The starting design is a 64-residue minibinder whose three helices rest against a DUF4829 domain-containing protein from an unclassified Clostridium, mostly along the target's strands. Every structure and binding effect described here is computed, not measured.

Target sequence: MKKLISILISIFLLGNVIYYKHNINMCKDMNYAVNRFFTEGIFNKYKLYKIDSKNVYFSNGEISFLKISGISYNSPYREVTYRVLVKKDSKGIWKIERVYEDNAFEK

Starting design: QSEAAELLDELLDNYPDEAMDRVMTKAAKVQKGKDDDGPSESEKTKILLRILREVREELEKKKQ

The two are predicted to dock like this:
Amino acid sequence: MKKLISILISIFLLGNVIYYKHNINMCKDMNYAVNRFFTEGIFNKYKLYKIDSKNVYFSNGEISFLKISGISYNSPYREVTYRVLVKKDSKGIWKIERVYEDNAFEK
Amino acid sequence: QSEAAELLDELLDNYPDEAMDRVMTKAAKVQKGKDDDGPSESEKTKILLRILREVREELEKKKQ
């Protein structure tokens, strides 16, 4: 009885690890990582209803600077533009390092 | 990790709010002057290193 329950828990945990690793592997694509960051999450203060525009204006393949626009999910619920720093880690996974509002950029 | 990434991390640690605005602004000006895909990733890295070093010097002088 306890051995069967332990086996079932192990299968459940393994399934969650596989799902988690799959989602991380998708972030080897910079576009996927950026899109996910700005459209998903319960406590995401940068959340957008959708990305209206995305412009990669610098990249060396490891470090990229982007300009992202969309209507914010958070007050005041208006069009915002962000300047975004993304960086690829040692495993090739893209992560958003910093997000700034674009109030110093021209439109 | 690369030298550019290490210097970027240094700037983020020492000047978390001020450094990246300066870096991103300088990078945007460099990209604006390029019409073809001429620069390689290696040349882009050299440009980034120059920008990061310039920003570090500017912020260190300001701090005195």

The binder's L8, M20, V23, M24, A27 and L48 cover a hydrophobic patch that includes the target's F58, I63, F65, L85 and Y100. Around it, the binder's D9 and D21 form salt bridges with the target's K87 and R83, while its S2 and T45 hydrogen-bond to the target's E62 and N60. Each step makes substitutions in the current lead, the best design so far, and is judged against it.

## Positions 1 and 12

Does Q1L with L12M send predicted binding up, down or leave it flat? Down. The N-terminal residue goes from grazing the target's K87 to grazing E62, and M12 in helix 1 meets the target's R98 as leucine does. The binder's S2 loses its hydrogen bond, while its K44 gains one. Neither substitution can be singled out, and the start remains the current lead.

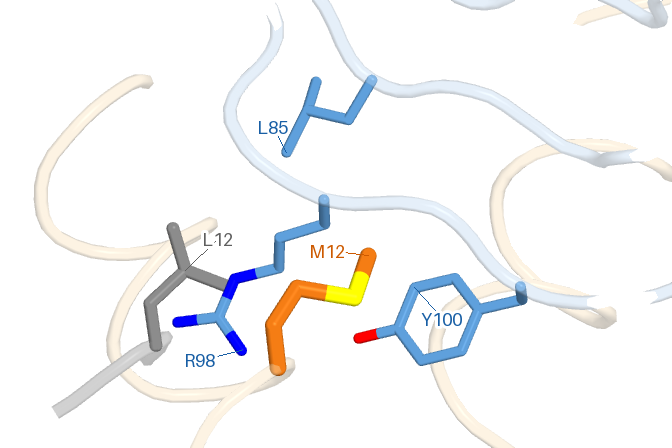
L12M beside the target's L85, R98 and Y100, with the old side chain gray, the new one orange and target residues blue. Each close-up shows one of several predicted models, with close polar atoms joined by dashes; the text follows the consensus of the predictions, so the two can differ.

## Position 2

How does predicted affinity change with S2N? It holds steady. Asparagine gives up serine's hydrogen bond to the target's E62. Other contacts rearrange, with the binder's D9 and D13 pairing with the target's R98, so the bond seems dispensable or compensated. The current lead stays.

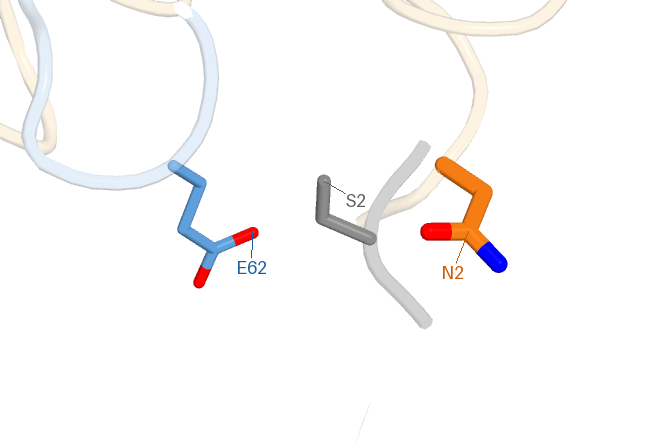
S2N near the target's E62.

## Position 27

Does A27W raise, lower or preserve modelled binding? It lowers it. Alanine in helix 2 sits against the target's F58 and F65. Tryptophan keeps F58 and hydrogen-bonds to the backbone of Y57, but loses F65, and the binder's M24 parts from the target's V84, L85 and Y100. The bulky ring probably disturbs the close fit, and it is not kept.

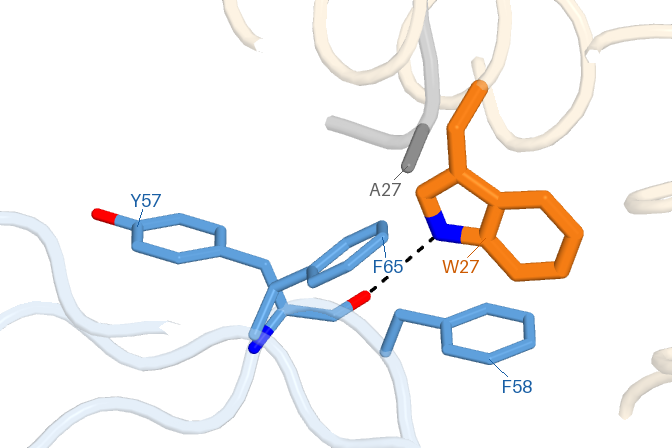
A27W among the target's Y57, F58 and F65.

## Position 9

Is predicted binding up, down or flat with D9N? Flat. The helix 1 salt bridge to the target's K87 fades to a glancing contact, which suggests that this charge pair adds little. D9 stays.

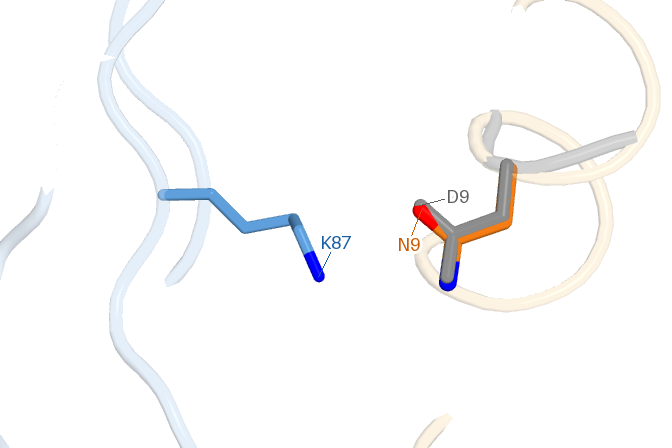
D9N beside the target's K87.

## Arginine at 44

What happens to predicted affinity with K44R? It barely moves. Like lysine, arginine lies along the target's F58 and N60 from helix 3. Its extra hydrogen bond to the backbone of S59 brings no clear benefit, and the current lead is unchanged.

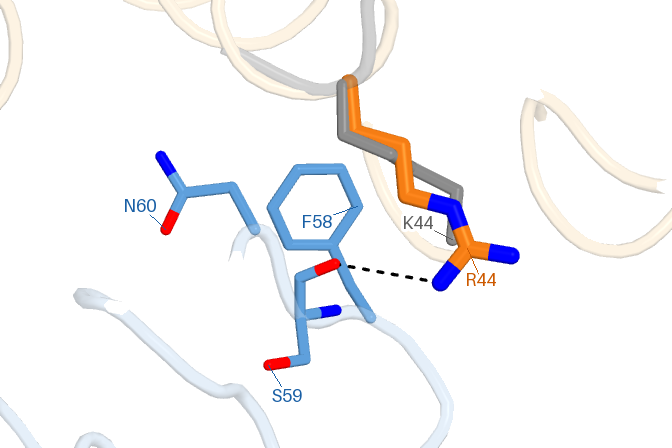
K44R with the target's F58, S59 and N60.

## Glutamate at 44

Consider K44E: what does it do to computed binding? It lowers it. Glutamate still touches the target's F58 and N60, though the binder's M24 loses the target's Y100. A negative charge may be unwelcome near the binder's E41 and the target's E62. K44 stays.

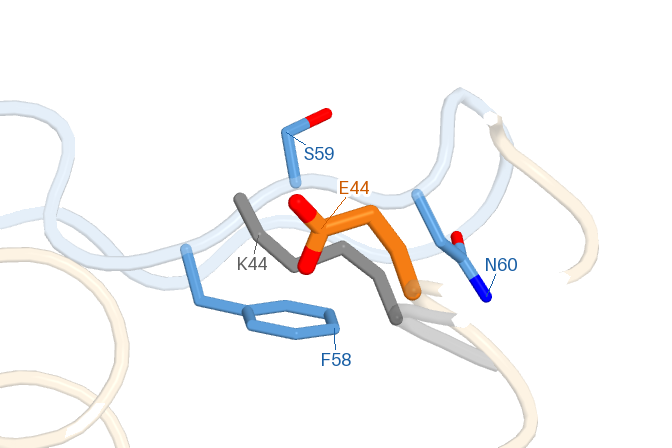
K44E with the target's F58, S59 and N60.

## Positions 4 and 44

Which way does predicted binding go with A4K and K44Q? Down. In helix 1, alanine's faint contact with the target's I63 gives way to a lysine salt bridge with E62, while Q44 retains the target's F58 and N60. However, the binder shifts, drawing its M24 off the target's V84 and L85. That may outweigh the new bridge, but the cause could be either substitution. Both are dropped.

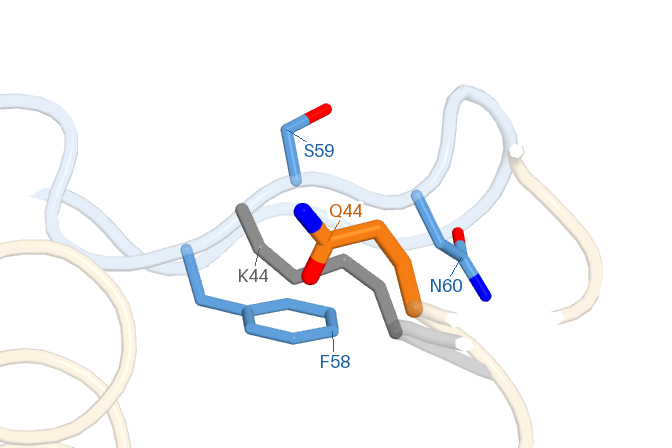
K44Q with the target's F58, S59 and N60.

## Position 21

How does predicted affinity respond to D21V? It rises. This helix 2 position trades a salt bridge with the target's R83 for nonpolar contact with F105, which the binder's M24 now reaches too. Covering an aromatic ring is plausibly worth more than a charge pair competing with water. This variant becomes the current lead.

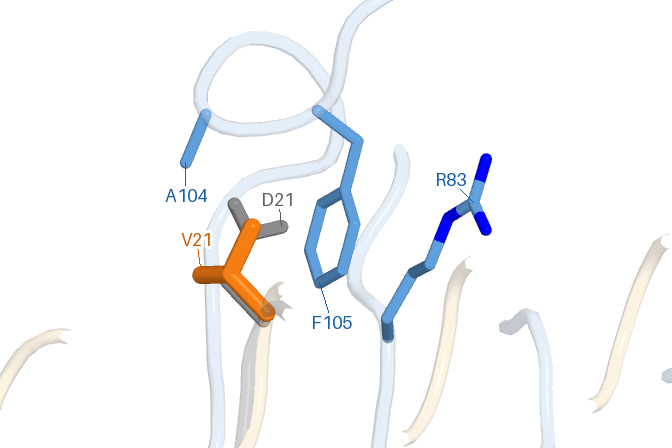
D21V near the target's R83, A104 and F105.

## Position 5

Does A5D raise, lower or preserve predicted binding? It lowers it. Alanine in helix 1 only brushes the target's E62, I63 and K87. Aspartate forms a salt bridge with K87, but the binder's S2 loses its bond to E62. An acid so near that glutamate may cost more than the bridge returns, and A5 stays.

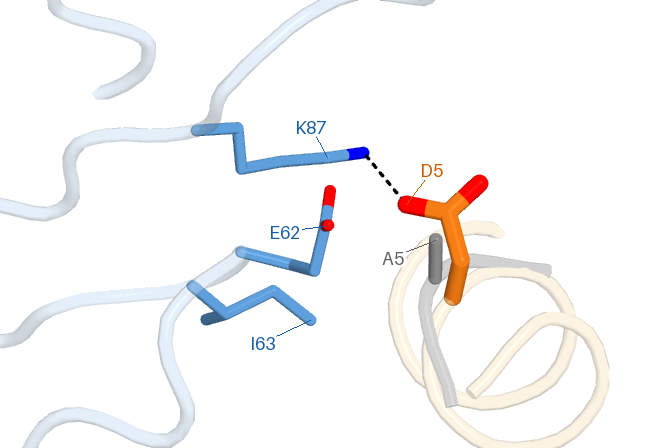
A5D near the target's E62, I63 and K87.

## Position 63

Up, down or flat: where does K63A take modelled binding? It stays flat. Neither side chain at this end of helix 3 makes lasting contact with the target, so the interface has little to lose. The current lead stands.

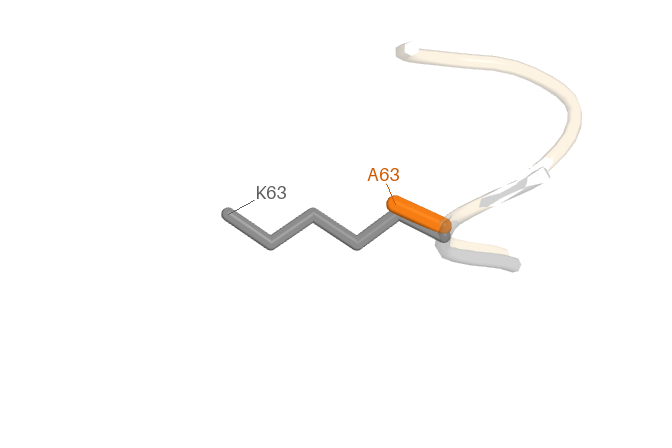
K63A, with no target residue close enough to be drawn.

## Positions 12 and 48

What becomes of predicted affinity with L12F and L48I? It falls. F12 still meets the target's R98, but I48 in helix 3 holds only F58 and F65, where leucine also reaches I63. The binder's M20 loses the target's F65 and L85. Looser core packing is a likely reason, though the substitutions are not separated. Neither is kept.

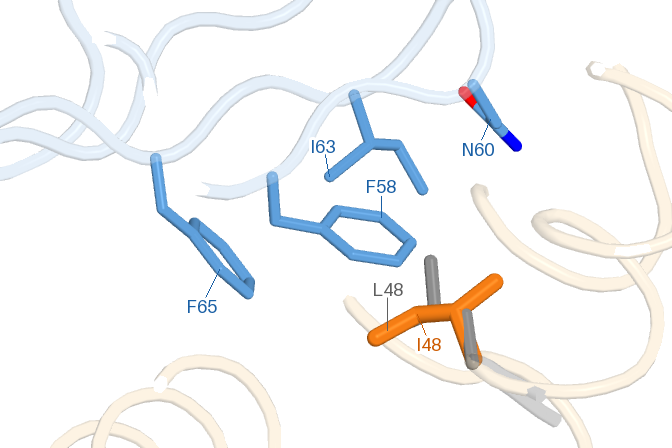
L48I among the target's F58, N60, I63 and F65.

## Positions 2 and 41

Consider S2H with E41N: is predicted binding raised, lowered or preserved? Lowered. Histidine loses serine's bond to the target's E62, while N41 in helix 3 touches the target's N60 as glutamate does. S2N loses the same bond without penalty, so the contacts do not explain the decline. The pair is set aside.

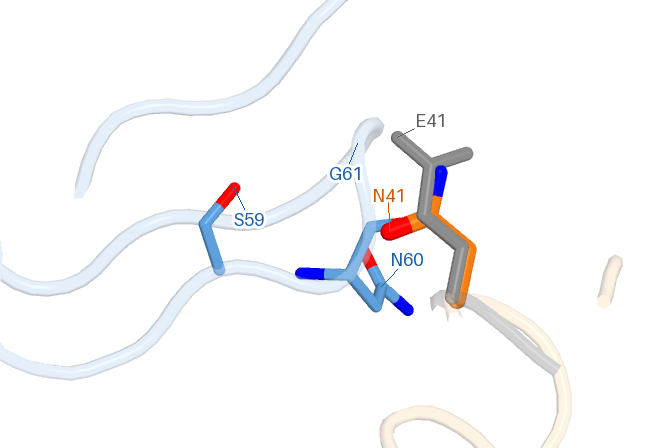
E41N beside the target's S59, N60 and G61.

## Leucine at 44

Does K44L move computed binding up or down, or leave it flat? It leaves it flat. Leucine keeps lysine's contacts with the target's F58 and N60, suggesting that the hydrocarbon portion does the work and a positive charge is optional. The current lead keeps K44.

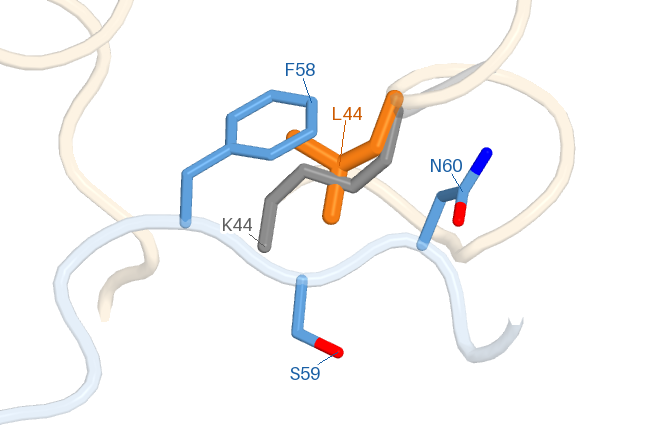
K44L with the target's F58, S59 and N60.

## Positions 16 and 28

How does predicted affinity change with P16G and A28G? It rises. Glycine in the loop before helix 2 gives up proline's light touch on the target's Y100, and G28 in that helix only skims the target's Y57, which alanine rests against. The binder's M20 loses the target's F65, but its D17 gains a salt bridge with the target's R98, plus a hydrogen bond and packing with Y100. A more flexible loop may let D17 settle there, although neither glycine is tested alone. Both enter the current lead.

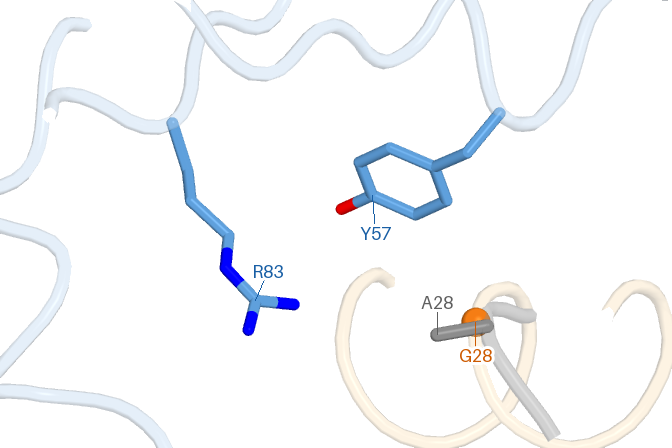
A28G near the target's Y57 and R83.

## Position 8

Does L8I raise, lower or preserve modelled binding? It preserves it. In helix 1, isoleucine keeps the target's I63 but loses L85. The binder's M24 also leaves L85, while its M20 regains the target's F65, so the changes may roughly cancel. L8 stays.

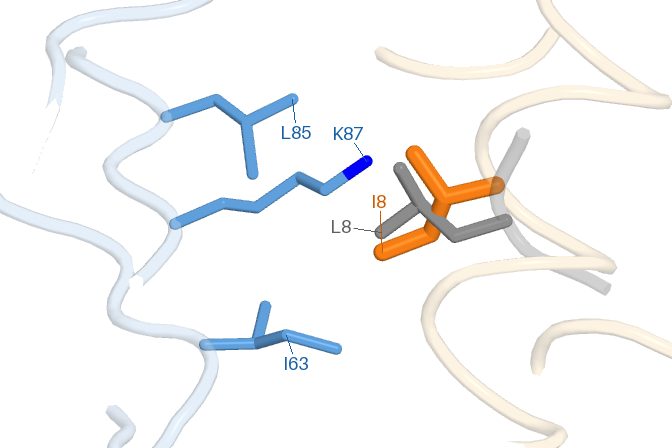
L8I near the target's I63, L85 and K87.

## Position 20

Is predicted binding up, down or flat with M20Y? Down. Methionine in helix 2 contacts the target's L85 and Y100. Tyrosine adds F65, R83 and V84, and hydrogen-bonds to the backbone of L66 and V84. Yet the binder's D17 loses its bonds to the target's R98 and Y100, and its V21 also leaves Y100. The ring seems to gain contacts at its neighbors' expense, and M20 is retained.

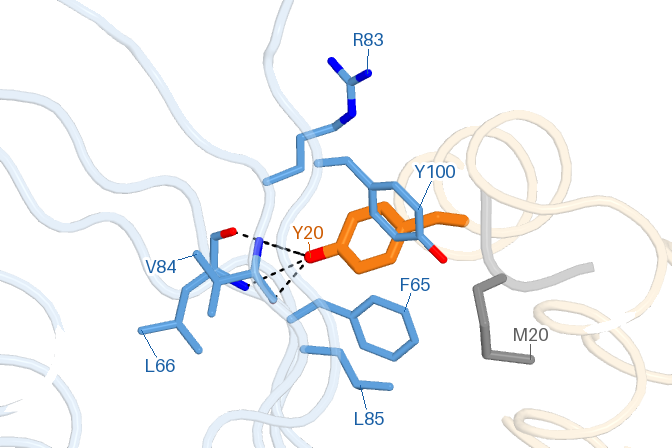
M20Y among the target's F65, L66, R83, V84, L85 and Y100.

## Positions 23 and 41

What happens to predicted affinity with V23I and E41N? It holds steady. I23 in helix 2 keeps valine's contact with the target's F65, and N41 stays on the target's N60. The binder's M20 regains F65, perhaps offsetting losses such as the salt bridge from its K29 to the target's E106. The current lead is unchanged.

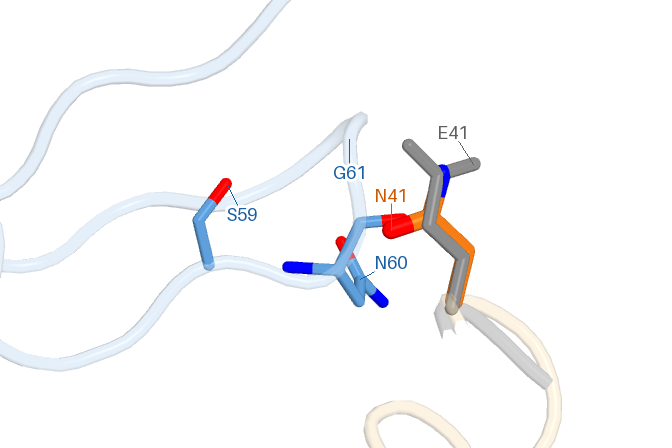
E41N next to the target's S59, N60 and G61.

## Positions 41 and 44

Consider E41N with K44R: what is the effect on predicted binding? They preserve it. Both helix 3 positions keep their contacts around the target's F58 and N60, and arginine again bonds to the backbone of S59 without evident gain. Neither is carried forward.

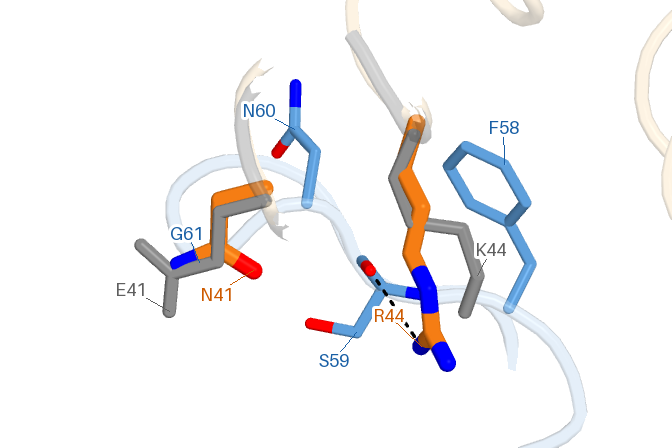
K44R and E41N with the target's F58, S59, N60 and G61.

## What the target wants

The best design overall carries P16G, D21V and A28G. It is predicted to bind far better than the start, with a confidently modelled interface.

Final design: QSEAAELLDELLDNYGDEAMVRVMTKAGKVQKGKDDDGPSESEKTKILLRILREVREELEKKKQ

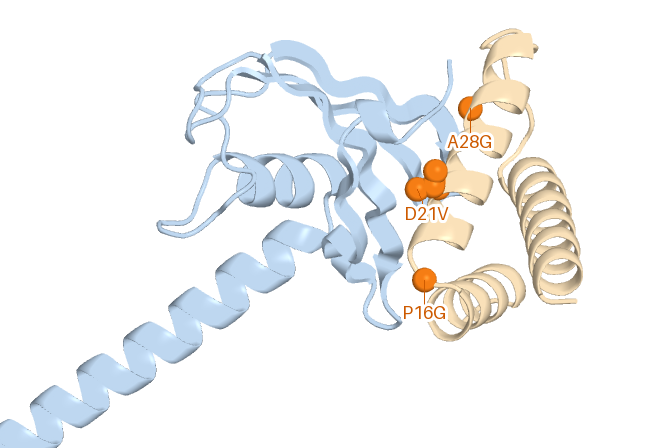
The final complex, with the target pale blue, the binder pale orange and side chains that differ from the start as orange spheres.

The predictions favor a closely fitted nonpolar core. The binder's L8, M20, V23, M24 and L48 supply aliphatic or methionine side chains to the target's F58, I63, F65, L85 and Y100, with a small residue at 27. A nonpolar side chain at 21 extends that core to the target's F105. Glycines at 16 and 28 are favored as a pair, accompanied by an acidic D17 that engages the target's R98 and Y100. At binder position 44, lysine, arginine and leucine serve about equally against the target's F58 and N60.

The predictions disfavor tyrosine at binder position 20, tryptophan at 27, and acids at 5 or 44. An added salt bridge or hydrogen bond is no guarantee of better predicted binding, especially when it unsettles the contacts around it.